# Designing a minibinder against a Terriglobia (2Fe-2S)-binding protein

The target, a (2Fe-2S)-binding protein from Terriglobia or possibly one domain of it: MPLVKVGSRSELPPGAMAGVTAGGSTLVLCHANGEVHALEGVCPHREGPLAHGALHGNWIVCPWHAWEFDCVTGANDYNPEIRLKKYAVTIQDDDIFVDLS

The starting binder, 79 residues long: PSPDEPVPLAEYLWTRKDELSKYVGEERYKDLKRAIAYELEEKYGIDSGNVTYGRVEAVVEEVVKNPEKYIEKYRPEFQ

Here is the predicted structure of the unmutated complex.
Amino acid sequence: MPLVKVGSRSELPPGAMAGVTAGGSTLVLCHANGEVHALEGVCPHREGPLAHGALHGNWIVCPWHAWEFDCVTGANDYNPEIRLKKYAVTIQDDDIFVDLS
Amino acid sequence: PSPDEPVPLAEYLWTRKDELSKYVGEERYKDLKRAIAYELEEKYGIDSGNVTYGRVEAVVEEVVKNPEKYIEKYRPEFQ
């Protein structure tokens, strides 16, 4: 089943970020630019926990080495060939669902 | 915050972005912030998240005295 409930929109206000584990995957949820995005929650550099960092505008900042990723595209700020995987988000009422496929 | 309190490093560096950019220019701020983070890891092992305000402030003070030294030291790690 590809859609998994991962949280509620009311608990993820604009500018907020949250970590979630869904289907064995670590994800980060970001509320930026009026939209909720779901991305790979582990920094590809050394596996830093992205949800423990910061969200500035649409940029996720890793807490370990300050790598940044655009939550809209997944792209790294320094080398855009490095990308976080993105997951499709569906919001129904207050529920946030993520397509893990 | 007290020197022994944990610091959210990403937020701390962002809050000081304008100040830190004066040492290297806005285009190179991302190099400087990464160099600061790597120096913190070398001294204190920030992989575990044990970075505090006192340690961050000390490293920032040291790095900004000679930012090119630290940027070049850690440049192989940036990608």

The target site combines loops bearing His45, Arg46, Trp64, His65, Asp77 and Tyr78 with strand residues such as His56, Ala66, Trp67 and Glu68. The binder meets it mainly through its second helix.

Every structure and binding outcome here is computed, and nothing has been measured. Each round modifies the baseline, the best design so far.

## Round 1

The binder replacements are isoleucine 46 to leucine and serine 48 to aspartate. Ile46 rests against target Trp64, while Ser48 has no lasting partner.

This variant is predicted to be a stronger binder and becomes the baseline. Leu46 keeps the Trp64 contact, and Asp48 hydrogen-bonds to target His52 and Trp64. A carboxylate suits these ring NH donors, although neither replacement is tested alone.

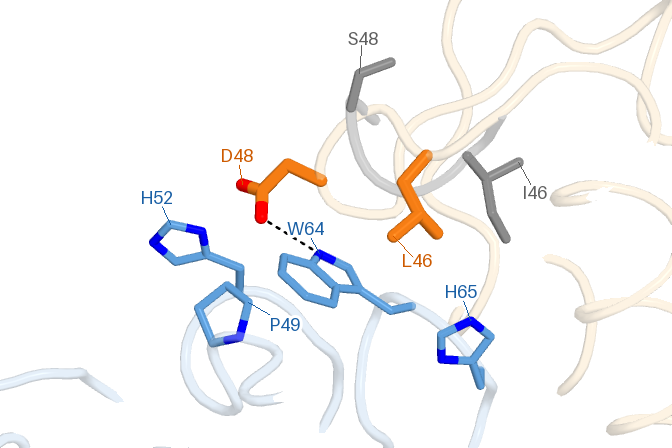
Isoleucine 46 to leucine and serine 48 to aspartate near target His52 and Trp64, with old side chains gray, new ones orange and target residues blue. In every panel, a dashed line is a polar contact in that particular model; some don't hold up in repeat predictions, and the text doesn't count them.

## Round 2

The replacement is lysine 33 to arginine. Binder Lys33 hydrogen-bonds to the backbone of target Ala66 and forms salt bridges with Glu68 and Asp77.

Compared with the baseline, this produces looser predicted binding and is dropped. Arg33 still pairs with Glu68 but loses the backbone bond and the Asp77 bridge. Its broader tip may fit less easily in this setting.

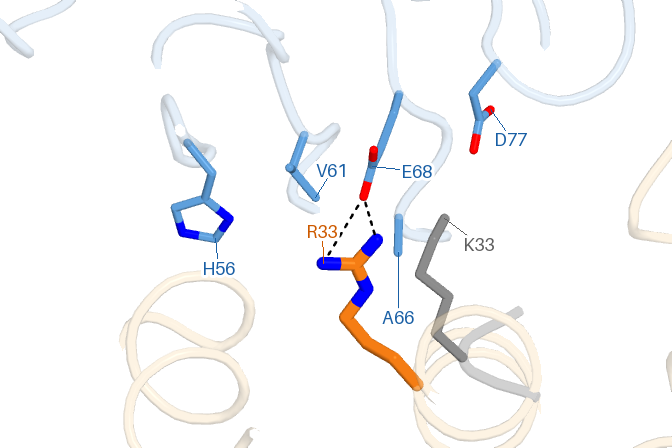
Lysine 33 to arginine, with target Ala66, Glu68 and Asp77.

## Round 3

Glutamine 79 to tyrosine alters the binder's terminal residue, which only grazes target Trp67, Tyr78, Asn79 and Ile82.

The variant is predicted to be much the weaker binder and is discarded. It cannot be placed on the target with confidence, and the faint original contacts do not explain why.

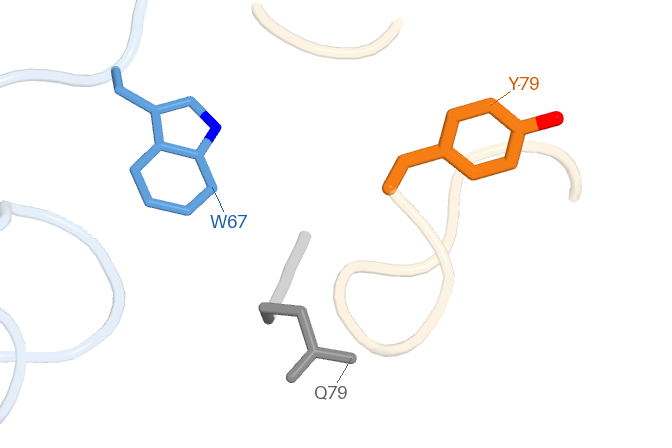
Glutamine 79 to tyrosine, laid onto the baseline pose near target Trp67.

## Round 4

Lysine 33 to arginine is paired with aspartate 48 to proline. Binder Lys33 engages target Ala66, Glu68 and Asp77, while Asp48 hydrogen-bonds to target His52 and Trp64.

The result is a weaker binder in the model, so the baseline stays. Arg33 loses the same bonds as before, and Pro48, lacking a polar side chain, finds no steady partner. Either loss could contribute.

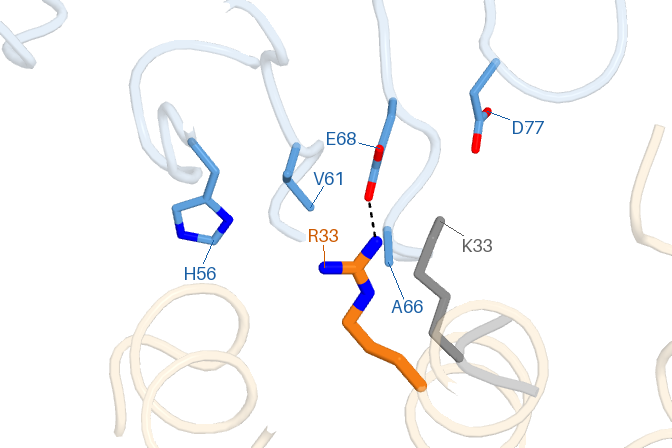
Lysine 33 to arginine, shown among target Ala66, Glu68 and Asp77.

## Round 5

The replacements are glutamate 11 to lysine, glutamate 41 to glutamine, arginine 75 to leucine and phenylalanine 78 to tyrosine. The binder's Glu11 and Glu41 hydrogen-bond to target His56 and His65, respectively. Its Phe78 leans on target Tyr78, which Arg75 only brushes.

Together they produce looser predicted binding and are dropped. No reliable pose emerges. Removing carboxylates from beside histidines may be costly, but the causes cannot be separated.

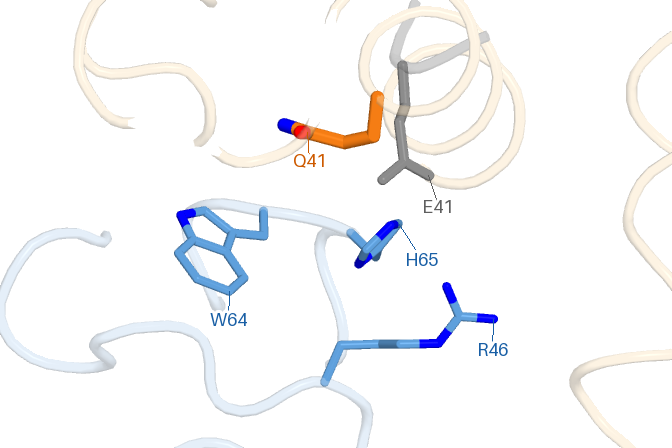
Glutamate 41 to glutamine, near target Arg46, Trp64 and His65.

## Round 6

The binder takes threonine 15 to aspartate, lysine 30 to alanine, leucine 46 to isoleucine and aspartate 48 to serine. Thr15 has no steady contact, Lys30 lies against target Tyr78, Leu46 touches target Trp64, and Asp48 bonds to target His52 and Trp64.

This is the weaker binder by prediction, and it is set aside. Asp15 stays unengaged, Ala30 just skims target Asp77, and Ile46 retains Trp64. Ser48 gives up the hydrogen bonds, a plausible part of the decline.

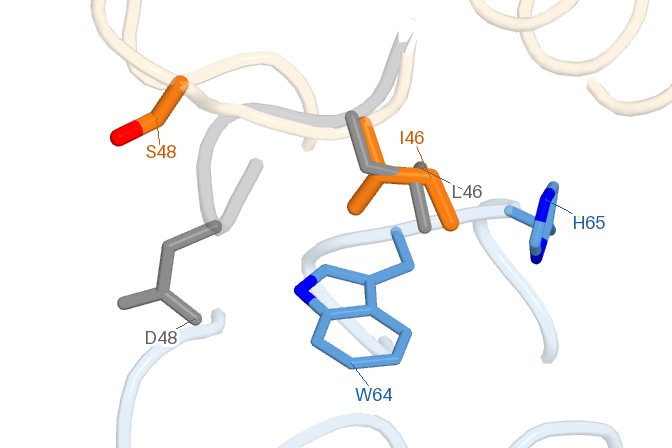
Aspartate 48 to serine and leucine 46 to isoleucine, near target Trp64 and His65.

## Round 7

Glutamate 11 to phenylalanine accompanies phenylalanine 78 to leucine. Binder Glu11 touches target Ala54 and hydrogen-bonds to His56, while binder Phe78 meets target Tyr78.

The variant is expected to be a far weaker binder and is not kept. Its placement is uncertain. Losing a hydrogen-bond acceptor, an aromatic partner or both may be responsible.

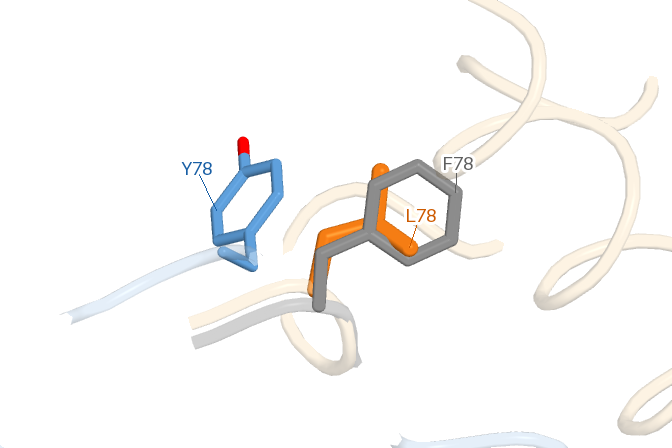
Phenylalanine 78 to leucine, beside target Tyr78.

## Round 8

The replacements are arginine 34 to glutamate and glutamate 41 to aspartate. Binder Arg34 lies along target Trp67 and Tyr78, hydrogen-bonds to Asn76 and pairs with Asp77. Binder Glu41 bonds to target His65.

These produce looser computed binding, leaving the baseline unchanged. Asp41 still reaches His65. Glu34 touches target Ala66 but abandons the aromatic rings and brings negative charge close to Asp77, making repulsion a likely contributor.

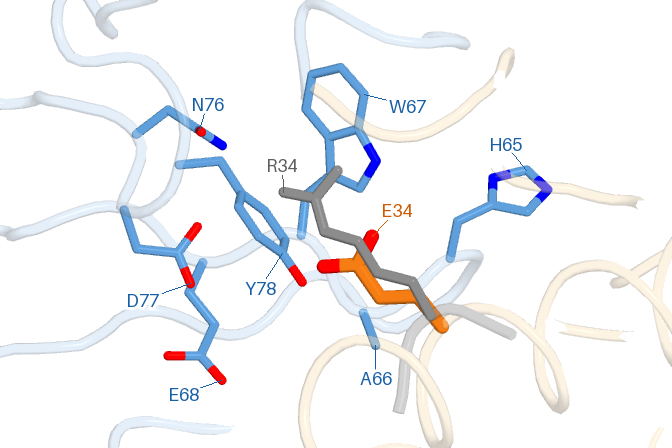
Arginine 34 to glutamate, with target Trp67, Asn76, Asp77 and Tyr78.

## Round 9

Aspartate 31 to leucine changes a second-helix binder residue that scarcely reaches target Tyr78.

This variant is predicted to be much the stronger binder and becomes the baseline. Leu31 settles against Tyr78, and binder Trp14 gains contact with target Trp59 and Val61. A nonpolar group probably suits the tyrosine ring better than a carboxylate, which is costly to strip of water.

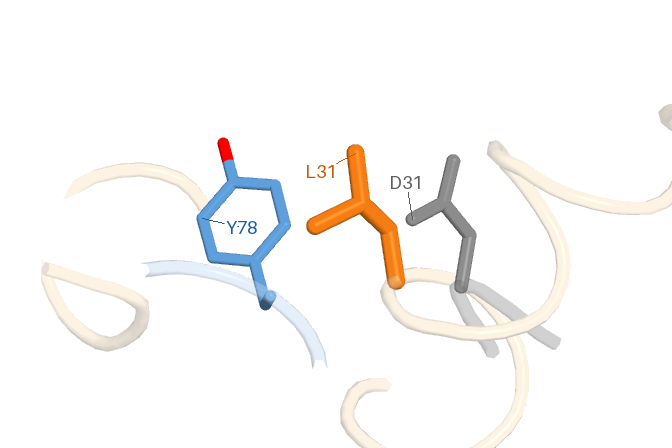
Aspartate 31 to leucine, beside target Tyr78.

## Round 10

The replacement is lysine 30 to tyrosine. Binder Lys30 now rests on target Asp77 and hydrogen-bonds to its backbone.

The model makes this a much weaker binder, and it is dropped. Tyr30 leaves Asp77 for target Tyr78, while binder Leu31 loses its contact with that ring. The bulky newcomer may displace a useful neighbor.

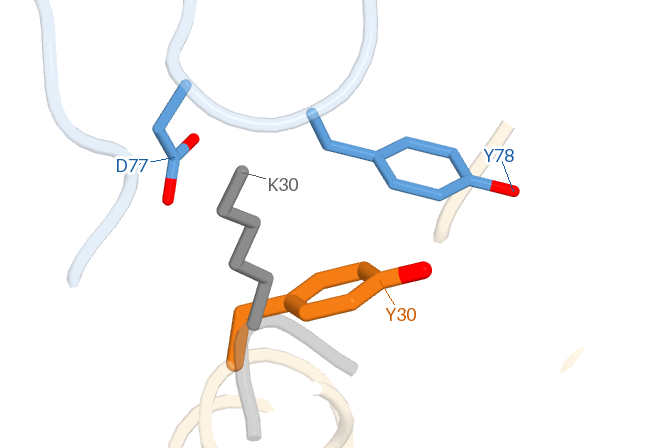
Lysine 30 to tyrosine, near target Asp77 and Tyr78.

## Round 11

Alanine 37 to leucine alters a binder residue sitting against target His65.

Compared with the baseline, it produces far looser predicted binding and is discarded. No dependable pose is found. Alanine's methyl group probably fills the available room, so leucine would hold the helix away.

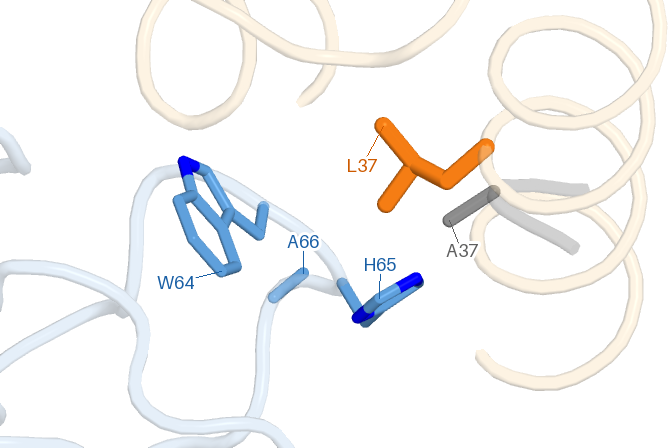
Alanine 37 to leucine, near target Trp64, His65 and Ala66.

## Round 12

The binder replacements are lysine 30 to proline, arginine 34 to tyrosine, tyrosine 38 to glutamate and proline 76 to glutamate. Lys30 bonds to target Asp77, and Arg34 engages target Trp67, Asn76 and Asp77. Tyr38 contacts target His45, His65 and Trp67, while Pro76 has no regular partner.

The variant is the stronger binder by prediction, and the whole set carries forward. Pro30 nestles against target Asp77 and Tyr78. Tyr34 lies against target Ala66, Trp67 and Tyr78 and hydrogen-bonds to Asn76 and Asp77. Glu38 bonds to target His45 and forms a salt bridge with Arg46, while Glu76 stays unengaged. Matching ring to rings and acid to base plausibly helps, but no replacement earns individual credit.

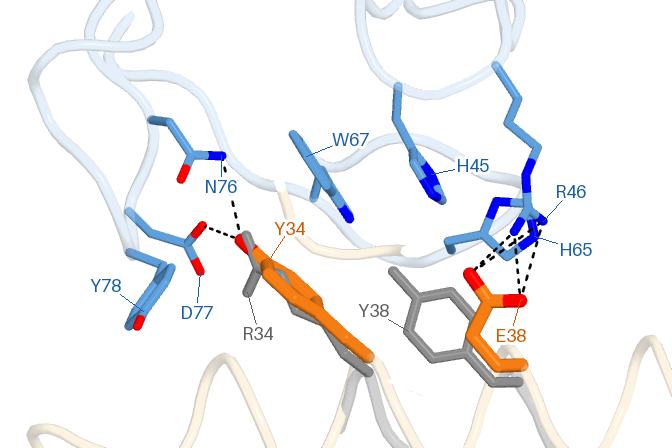
Arginine 34 to tyrosine and tyrosine 38 to glutamate, with target His45, Arg46, Trp67, Asp77 and Tyr78.

## Round 13

Glutamate 38 to histidine joins glutamate 41 to phenylalanine. Both binder glutamates pair with target Arg46, and they hydrogen-bond to target His45 and His65, respectively.

This is predicted to be a weaker binder, so the baseline holds. His38 touches target His45 and His65, and Phe41 touches Trp64 and His65. Ring contacts apparently cannot make up for the lost polar bonds.

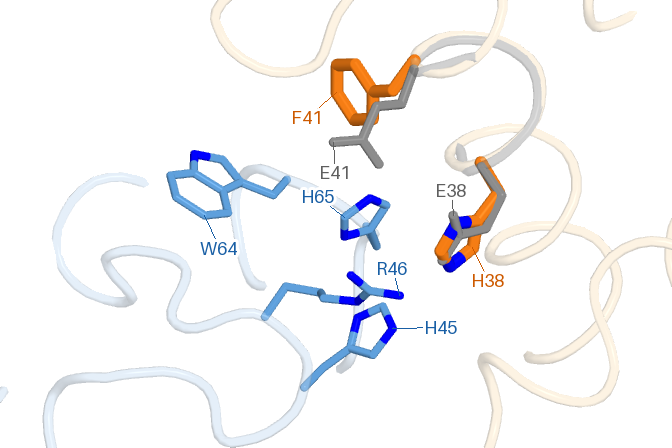
Glutamate 38 to histidine and glutamate 41 to phenylalanine, near target His45, Arg46, Trp64 and His65.

## Round 14

Threonine 52 to serine changes a binder strand residue with no sustained target contact.

It produces tighter predicted binding and joins the baseline. Ser52 is equally unengaged, though binder Ala10 shifts from target Val61 to Pro63 and Ala66. The effect is presumably indirect, and the contacts do not explain it.

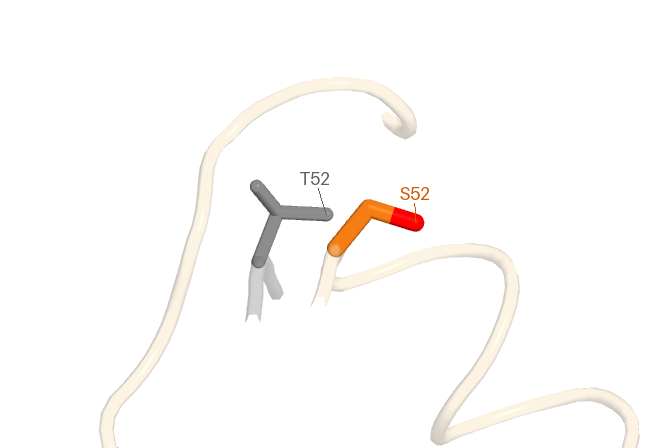
Threonine 52 to serine, with no target residue close enough to draw.

## Round 15

The replacements are glutamate 38 to alanine and glutamate 77 to arginine. Both binder glutamates pair with target Arg46 and hydrogen-bond to His45, Glu77 through its backbone.

The variant is computed to be the weaker binder and is dropped. Ala38 loses touch with the target. Arg77 keeps the backbone bond but puts positive charge beside Arg46, probably turning attraction into repulsion.

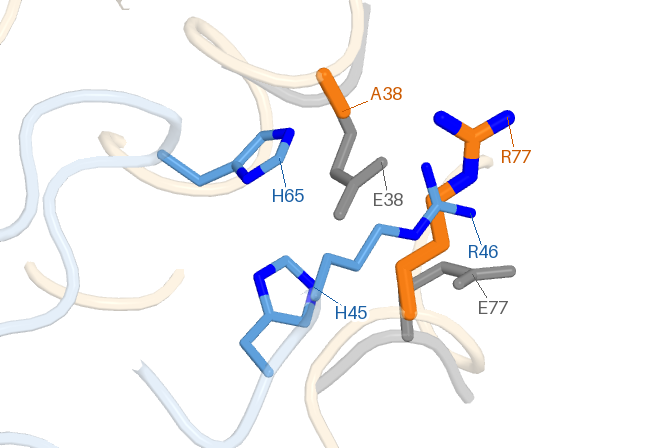
Glutamate 77 to arginine and glutamate 38 to alanine, near target His45, Arg46 and His65.

## Round 16

Leucine 31 to alanine comes with lysine 33 to arginine. Binder Leu31 contacts target Tyr78, while Lys33 engages target Ala66, Glu68 and Asp77.

This is predicted to be about as effective a binder as the baseline, which stays. Ala31 still touches Tyr78, suggesting that shedding aspartate mattered more than leucine's size. Arg33 here preserves the backbone bond and both salt bridges, which may explain why it is now tolerated.

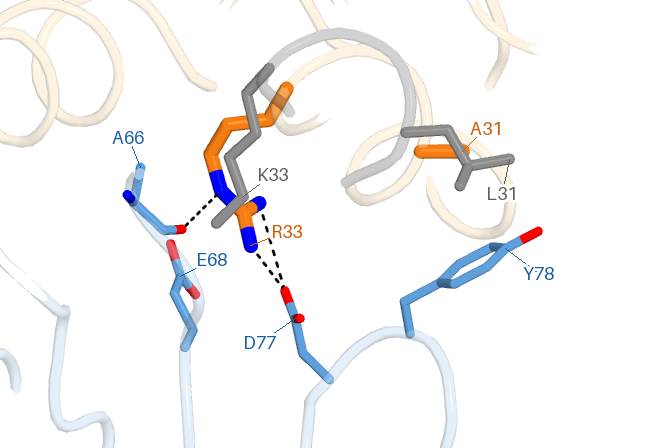
Lysine 33 to arginine and leucine 31 to alanine, with target Ala66, Glu68, Asp77 and Tyr78.

## The resulting design

The best design comes from round 14 and includes the replacements from rounds 1, 9 and 12. It has a confidently modelled interface and is predicted to bind far better than the start.

Its sequence: PSPDEPVPLAEYLWTRKDELSKYVGEERYPLLKYAIAEELEEKYGLDDGNVSYGRVEAVVEEVVKNPEKYIEKYREEFQ

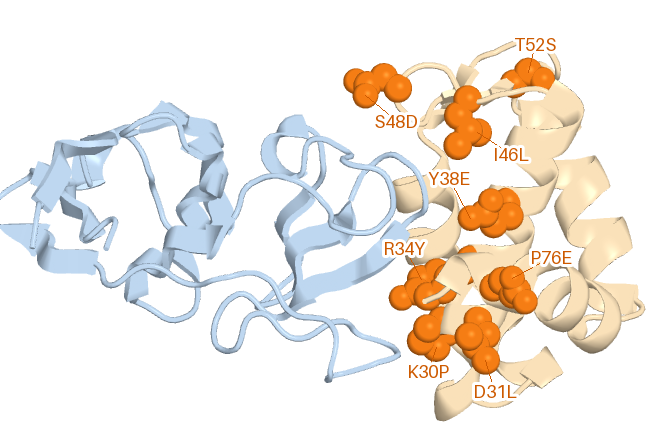
The whole final complex, with the target pale blue, the binder pale orange and side chains that differ from the start as orange spheres.

## What this target wants

The predictions favor a nonpolar residue at binder position 31 against target Tyr78, and a small one at 37 against target His65. Lysine at 33 serves the target's Ala66 backbone, Glu68 and Asp77, while arginine is less dependable.

With less certainty, because these positions change only in combination, they favor binder glutamates at 38, 41 and 77 around target Arg46, glutamate at 11 for His56, and aspartate at 48 for His52 and Trp64. The same caution applies to binder Pro30 and Tyr34 beside target Asp77 and Tyr78. Serine at binder position 52 appears to help indirectly.

The models argue against bulky rings at binder position 30, leucine at 37 and tyrosine at 79, and against placing positive charge beside target Arg46 or negative charge beside target Asp77.